User: The target is the N-terminal region of a type I restriction enzyme R protein (HSDR_N) from an unclassified Fibrobacter, and the starting design is an 80-residue minibinder.

Target: MQETLYDPIRKKDVPATPEEHVRQATIRFLLDVVKVPEHAITVEFPLGLVDPKSDERADIVVSNFREGASIDRPWLMVECKAPGEYTWPELQVQLNRYLKILTPKYVMLALGDATRYFVLDPVGKTFKSVNSLPEYSNS

Starting design: PSENELTEEEIRELLRLRDEINREITRISRKLRRKLRKKARKVRSRRAKRQLHRLAVEIYTKAILLRLIVNVTFGKIFHQ

This is the structural model for those sequences.
Amino acid sequence: MQETLYDPIRKKDVPATPEEHVRQATIRFLLDVVKVPEHAITVEFPLGLVDPKSDERADIVVSNFREGASIDRPWLMVECKAPGEYTWPELQVQLNRYLKILTPKYVMLALGDATRYFVLDPVGKTFKSVNSLPEYSNS
Amino acid sequence: PSENELTEEEIRELLRLRDEINREITRISRKLRRKLRKKARKVRSRRAKRQLHRLAVEIYTKAILLRLIVNVTFGKIFHQ
């Protein structure tokens, strides 16, 4: 029997793969700790909504209600990976592709045994490493 | 230095504490999940077996969440 996890955003049970454990923990963290409202969270965000040439999906995108409904400038983009299922060069290439399409204020890399956070430079040039995310309503 | 500022030694001690807490969360999660899976192999009830496996899955997910909370908490301490 395949183990499952309940996804509260997609409203369904999903296979409990190593990456899915990371994704579901991250969703709960966003809801309970970062205080993101449920309706702001999209799982498996289709990048084709912004760039029709892309067939890729971002793992989790949090909408930015403070600056209006700009689909290409979310508050947060999250990439989830299981330990041992990625390399840093591969992740950087993937992130570079996604960041050409989306311009999030924050980026979170949820890697199971490690977490990385970044904030967009106010001039909009590059991302700077930070130690945490602010609460959604406070930034 | 102000009372609100962390010394270099205090920062190193807090980083060590954060890492120790995260290692213990991982260790305890693995231990509990191993016990649950071992018991699940021995019970005959399919319903009970499913519940024990489900609990093991939940413990793993909750351990990841707890580590995220630990890391954010220490990150806030270092920032202000």
């Amino acid at each position: 029997m395949q183990e499952t996890l309940y996804d509260p955003i997609r409203k369904k049970d999903v296979p409990a793969t190593p990456e899915e454990h990371v994704r579901q923990a991250t969703i709960r963290f966003l809801l309970d700790v970062v205080k993101v409202p449920e309706h702001a969270i999209t799982v498996e965000f289709p990048l084709g909504l912004v760039d029709p040439k892309s067939d890729e999906r971002a793992d989790i995108v949090v909408s930015n209600f403070r600056e209006g409904a700009s689909i290409d400038r979310p508050w947060l983009m999250v990439e989830c990976k299981a330990p041992g299922e990625y390399t840093w060069p591969e992740l950087q290439v993937q992130l570079n592709r996604y960041l050409k399409i989306l311009t999030p204020k924050y980026v979170m890399l949820a890697l199971g045994d490690a977490t990385r956070y970044f904030v967009l430079d106010p001039v909009g040039k590059t991302f700077k490493s930070v130690n945490s995310l602010p609460e959604y309503s406070n930034s | 230095p102000s009372e609100n500022e962390l010394t270099e030694e205090e920062i190193r001690e807090l980083l060590r504490l954060r890492d120790e807490i995260n290692r213990e969360i991982t260790r305890i999660s693995r231990k509990l999940r191993r016990k649950l899976r071992k018991k699940a192999r021995k019970v005959r009830s399919r319903r009970a077996k499913r519940q024990l496996h489900r609990l093991a899955v939940e413990i793993y997910t909750k351990a990841i969440l707890l580590r995220l909370i630990v890391n954010v908490t220490f990150g806030k301490i270092f920032h202000q």

How does the binder sit?

Reply: It lays its second helix along the target. In the middle, binder V57, Y60, T61, I64, L65, L68, I69 and V72 cover a helical stretch of the target from H21 to V33. Binder R50 meets target M1, while binder T61, R67 and H79 hydrogen-bond to target H21, the G112 backbone and N131, respectively.

All structures, gains, losses and neutral results here are computed, not measured. Each step is made on, and compared with, the baseline, meaning the best design so far.

User: What does V57P+T61L+R67Y+F78N do?

Reply: It ranks far worse, with no reliable pose. In the baseline, V57 rests on target E3, L5 and H21, T61 and R67 make their hydrogen bonds, and F78 grazes target N131. Proline can disrupt a helix and leucine lacks threonine's hydroxyl, but no single substitution can be blamed.

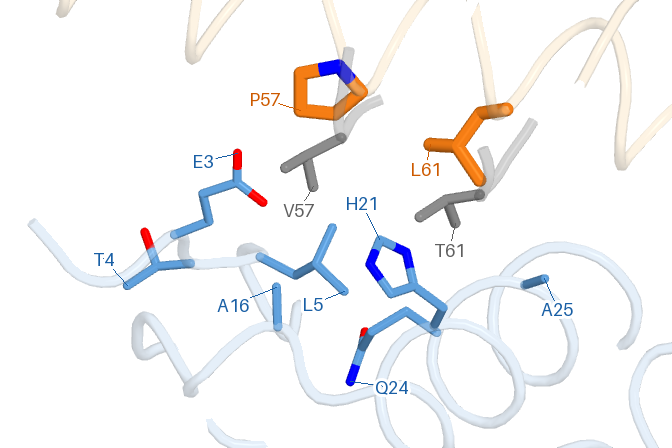
V57P and T61L laid onto the baseline pose near target E3, L5 and H21, with old side chains gray, new ones orange and target residues blue. Each close-up shows one of several predicted models, with close polar atoms joined by dashes; the description keeps to bonds found in a majority of the models.

User: And H79S?

Reply: Predicted affinity increases, and S79 enters the baseline. Both histidine and serine hydrogen-bond to target N131 from the end of the helix, so the contacts alone don't explain the gain.

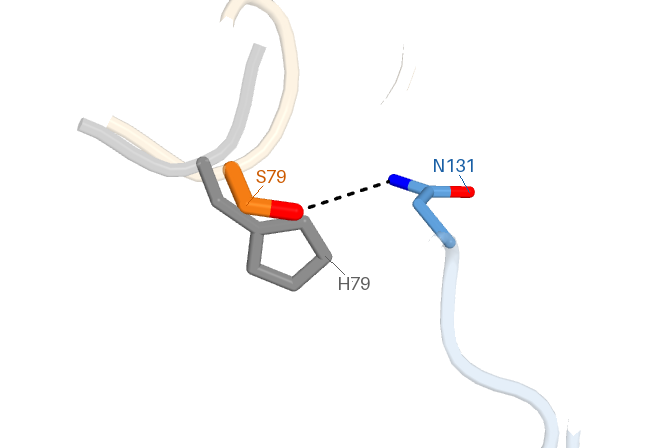
H79S beside target N131.

User: How about H53R+I64F+L68V+S79T?

Reply: That is a large predicted loss, and the binder cannot be placed with confidence. H53 only brushes target E3 and S79 bonds to target N131, whereas I64 sits centrally on target H21, V22 and A25, and L68 on target F29 and T115. Enlarging one central side chain while shortening the other may spoil the fit.

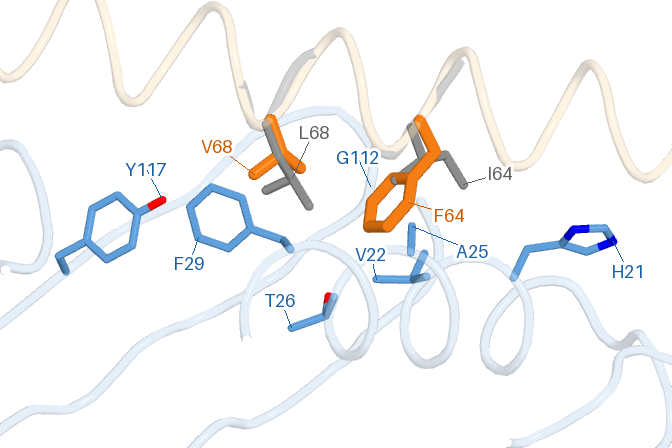
I64F and L68V laid onto the baseline pose near target H21, V22, A25 and F29.

User: What happens with G75Q?

Reply: The ranking is about level, so glycine stays. Glutamine packs against target N131, which glycine hardly reaches, and binder V57 picks up target A16. However, S79 loses its hydrogen bond to N131, so the changes may cancel.

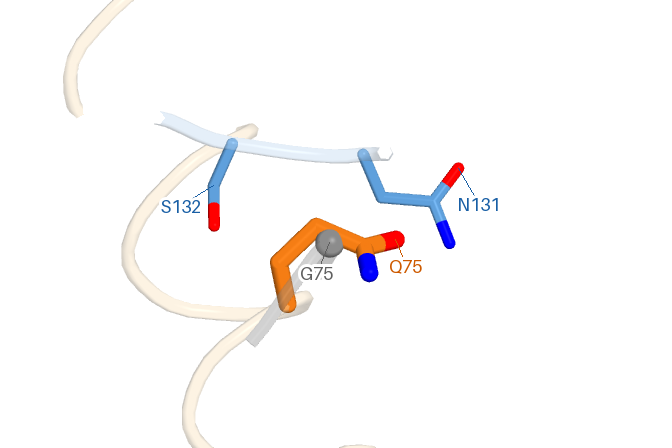
G75Q beside target N131 and S132.

User: And T61Y?

Reply: It is inferior by the score. Threonine hydrogen-bonds to target H21 and fits against Q24 and A25. With tyrosine the binder takes a different pose, and the ring lies on target A25, R28, F29 and V33. The original site probably lacks room for it.

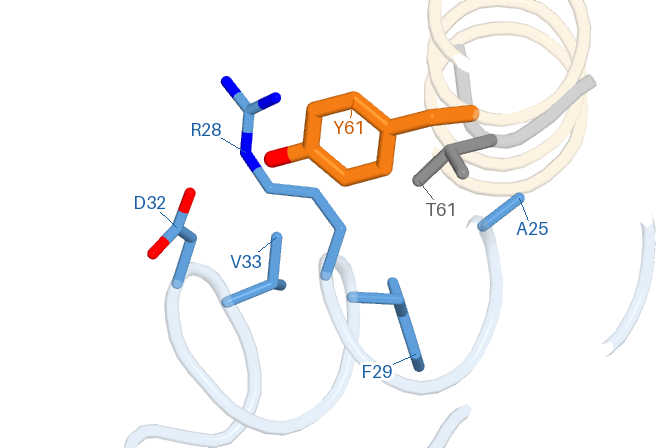
T61Y near target A25, R28, F29 and V33, with the old binder laid onto the new pose.

User: What about T61W?

Reply: Predicted affinity decreases sharply, and no dependable pose emerges. Tryptophan is bulkier still and also removes the hydroxyl that bonds to target H21. Both results suggest that this spot suits a small polar side chain.

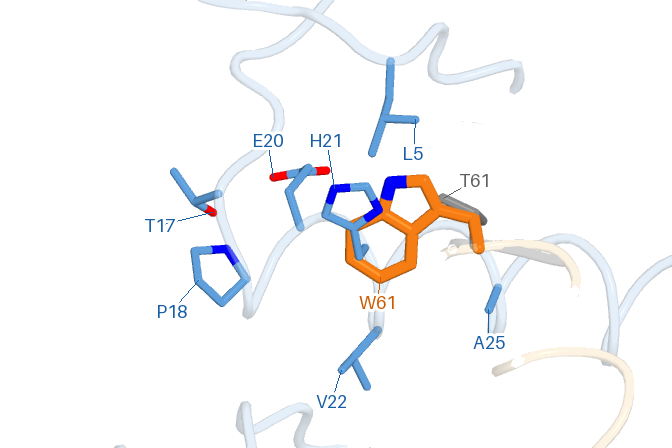
T61W laid onto the baseline pose near target H21, V22 and A25.

User: How does I64T fare?

Reply: It ranks far worse, leaving the binder's placement uncertain. Threonine is branched like isoleucine, but shorter and polar, so it probably covers target H21, V22 and A25 poorly. Burying a hydroxyl without a partner is also generally costly.

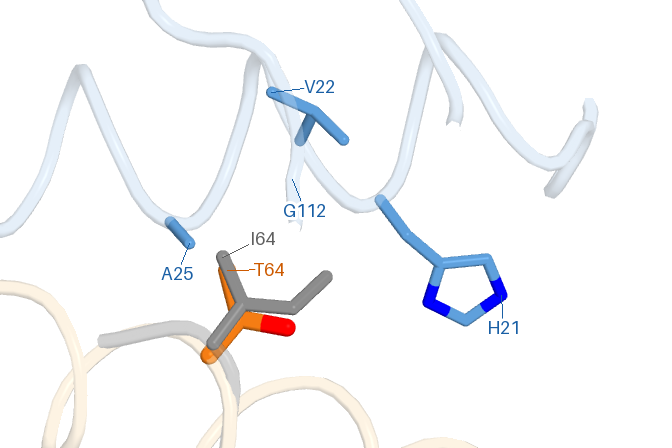
I64T laid onto the baseline pose near target H21, V22 and A25.

User: And I64M?

Reply: This too is a large predicted loss without a trustworthy pose. Methionine is hydrophobic, but unbranched and flexible. Taken with I64T, this suggests that the patch around target V22 needs both isoleucine's shape and its nonpolar surface.

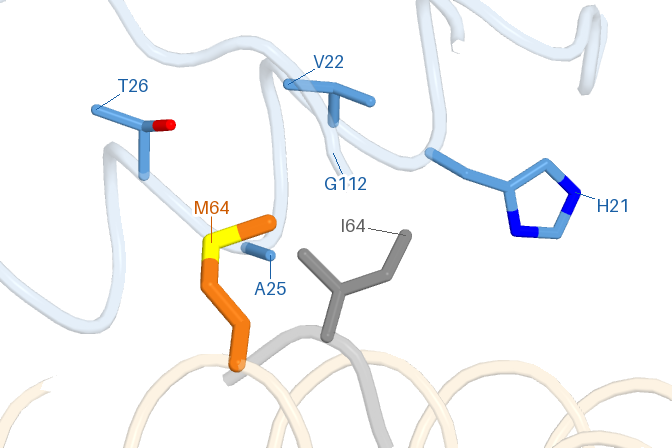
I64M among target H21, V22, A25 and T26.

User: What comes of R54L+I64G+R67G+L68F?

Reply: The variant is far inferior by the score, and its pose is unresolved. R54 has no steady partner, but the glycines remove I64's central packing and R67's bond to the target G112 backbone, and may loosen the helix. Phenylalanine adds bulk where L68 meets target F29. These effects cannot be separated here.

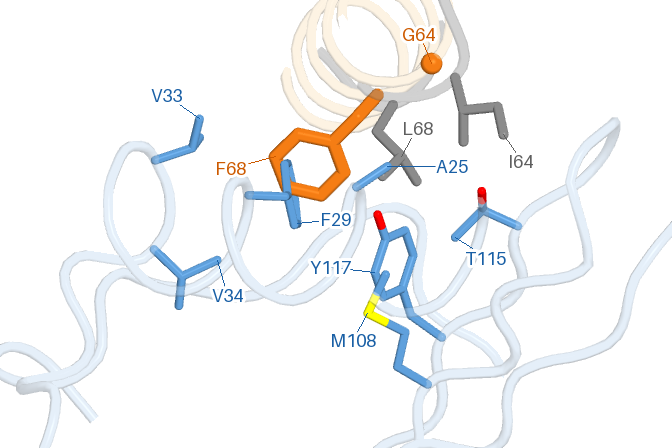
L68F and I64G laid onto the baseline pose near target A25, F29 and T115.

User: What does V72Q do?

Reply: It brings a large predicted gain and is carried forward. Like valine, glutamine lies against target F29 and S132, but it also hydrogen-bonds to the backbone of target L133. Its longer reach and amide tip likely explain the gain, which comes even though S79 loses its bond to target N131.

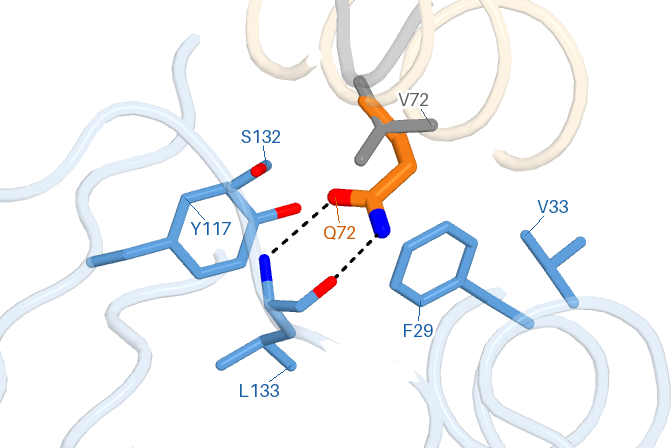
V72Q with target F29, S132 and L133.

User: And R46A+V57A+L65F+N71S?

Reply: Predicted affinity decreases. Alanine gives up most of V57's packing on target E3, L5 and H21, and serine loses the hydrogen bond that N71 makes to target T115. F65 adds target V33 to leucine's contacts with R28 and F29, and binder H53 settles against target E3, apparently without compensating. Position 46 has no steady contact either way. Which substitution matters most is unclear.

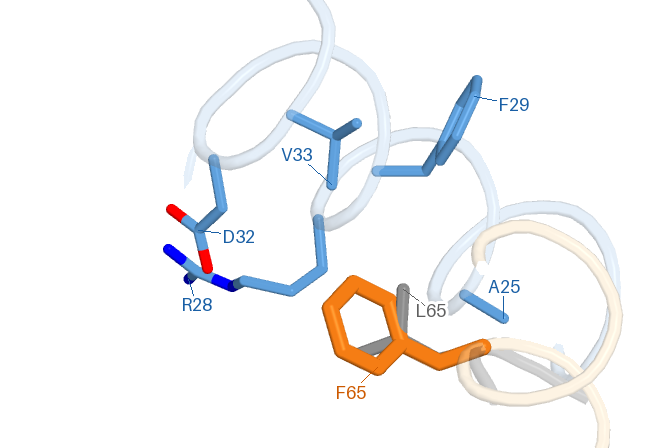
L65F beside target R28, F29 and V33.

User: How about H53R+R54Q+Y60R+F78V?

Reply: It ranks better, and all four substitutions join the baseline. Q54 hydrogen-bonds to the backbone of target T4, where R54 has no lasting contact, and S79 regains its bond to target N131. R60 leans on target H21 as tyrosine does, while positions 53 and 78 still only skim the target. The added bonds are a plausible cause, though no substitution is tested alone.

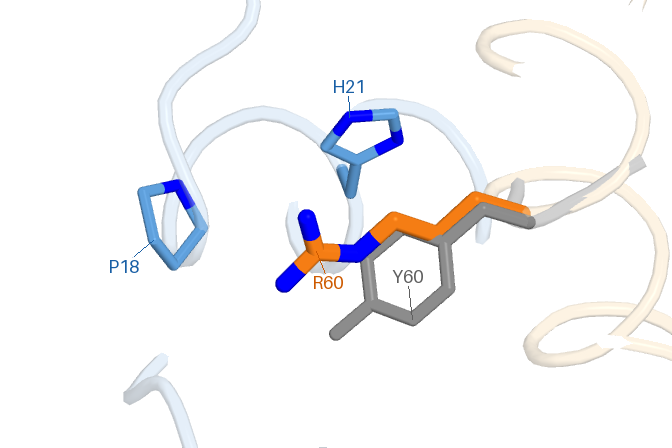
Y60R beside target P18 and H21.

User: What happens with I64T+I69P+Q72K+V78L?

Reply: Predicted affinity falls steeply, with no credible pose. I64T is already damaging alone on an earlier baseline. In addition, proline interrupts the helix where I69 meets target V33, and lysine replaces the amide that bonds to target L133. V78 has only a glancing contact with target N131 to lose.

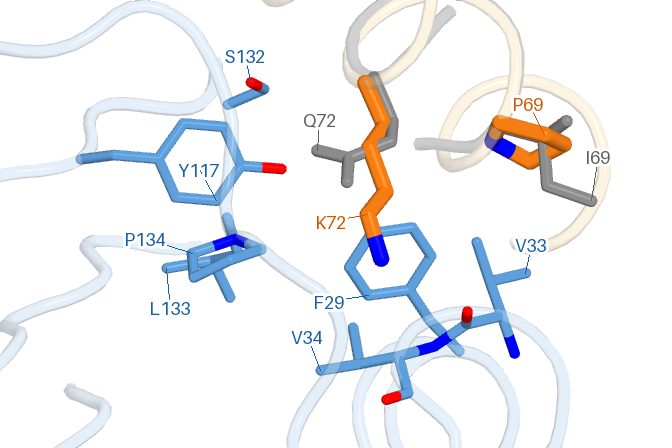
Q72K and I69P laid onto the baseline pose near target F29, V33 and L133.

User: And N71L?

Reply: The score is essentially unchanged, so asparagine remains. Leucine loses the hydrogen bond to target T115 and only brushes T115 and N131, which suggests that this bond contributes little.

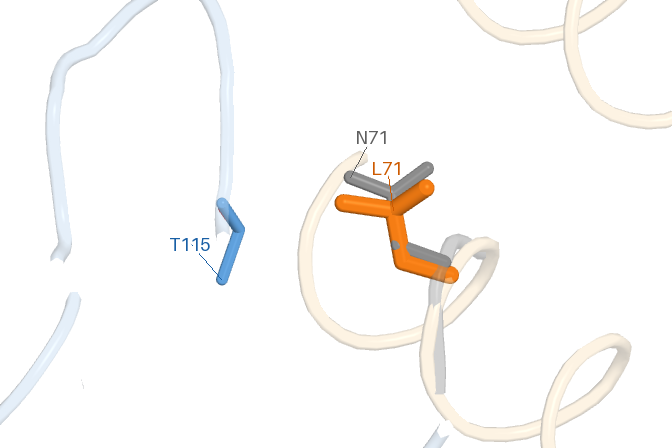
N71L beside target T115.

User: How does R37Y+R53F+T61L+L68S fare?

Reply: It ranks far worse. R37, on the first helix, trades a salt bridge with target E3 for tyrosine packing on target H21, and F53 lies against both. L61 loses threonine's bond to H21 and moves to target R28 and F29. S68 bonds to target S132 in place of leucine's packing on A25, F29 and T115, and binder R67 lets go of target G112. The new contacts seem a poor exchange for the old.

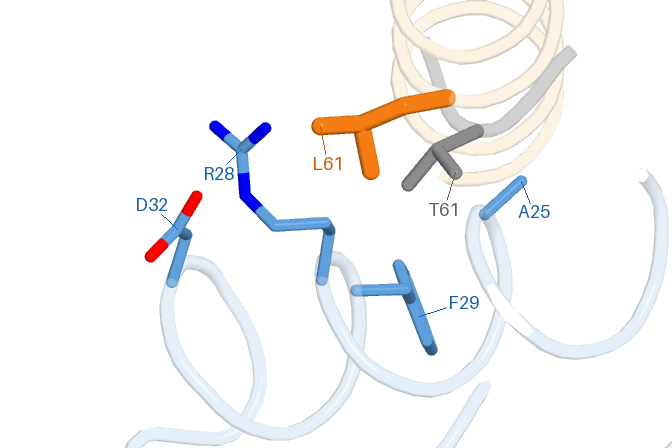
T61L near target A25, R28 and F29, with the old binder laid onto the new pose.

User: What about L68M?

Reply: Predicted affinity holds about steady, and leucine is kept. Methionine retains target A25 and F29 and swaps T115 for T26 and M108, while binder R50 loses touch with target M1. This site seems more tolerant of a flexible hydrophobic side chain than position 64.

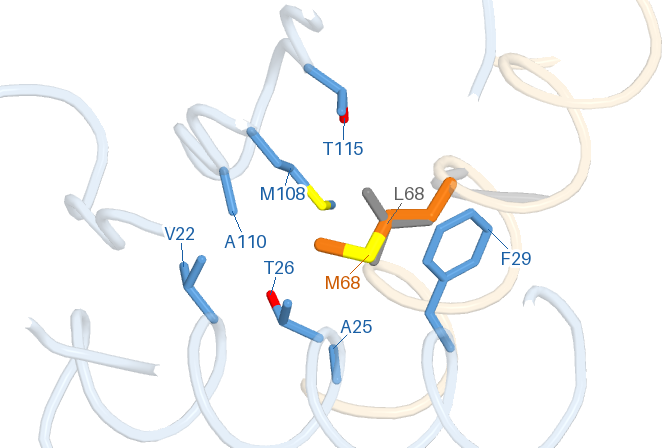
L68M among target A25, T26, F29 and M108.

User: And K76Q?

Reply: The step is neutral by the score, so lysine stays. Lysine grazes target S132, and glutamine grazes S132 and L133, probably too lightly for either to matter.

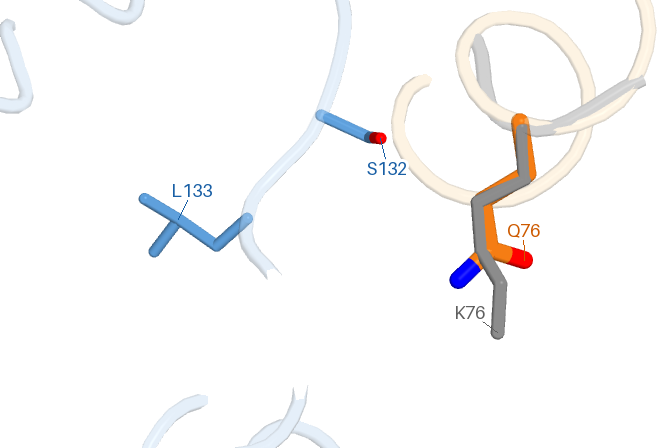
K76Q beside target S132 and L133.

User: What does E58I do?

Reply: It ranks about the same and is not retained. Glutamate scarcely reaches target L5 and isoleucine has no steady partner, as fits a position at the rim of the interface.

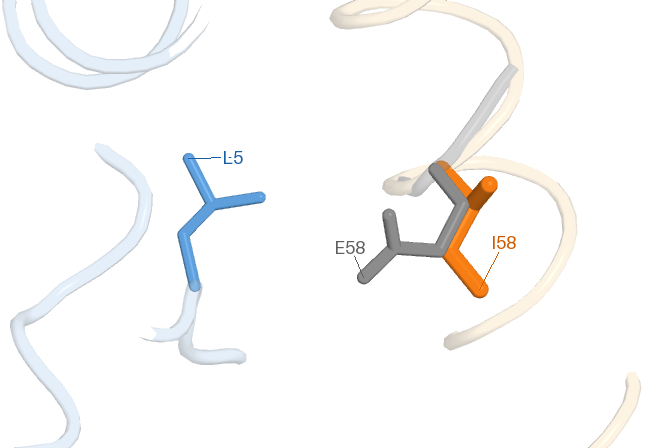
E58I near target L5.

User: Which design is best overall, and what does this target want?

Reply: The best carries H53R+R54Q+Y60R+V72Q+F78V+H79S and ranks far better than the start.

Its sequence is: PSENELTEEEIRELLRLRDEINREITRISRKLRRKLRKKARKVRSRRAKRQLRQLAVEIRTKAILLRLIVNQTFGKIVSQ

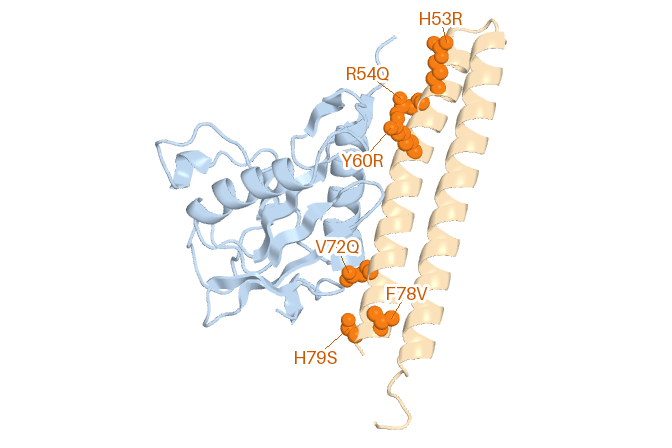
The final complex, with the target pale blue, the binder pale orange and side chains that differ from the start as orange spheres.

The predictions favor an unbroken second helix with a closely fitted center: small, polar T61 bonding to target H21, branched, nonpolar I64 on target V22 and A25, and leucine or methionine at 68 against target F29. Binder V57, L65 and I69 extend that hydrophobic face.

Around it, they favor polar side chains that reach the target's backbone, most clearly Q72 to L133. Binder Q54 and R67 make similar bonds to target T4 and G112, though neither is tested alone. Serine is preferred to histidine at 79, while the single substitutions at 58, 71, 75 and 76 make little difference.

They disfavor aromatic bulk at 61 and every replacement tried at 64. Prolines or glycines in the helix's contact face and smaller residues at 68 also look unfavorable, although that evidence comes only from combined substitutions.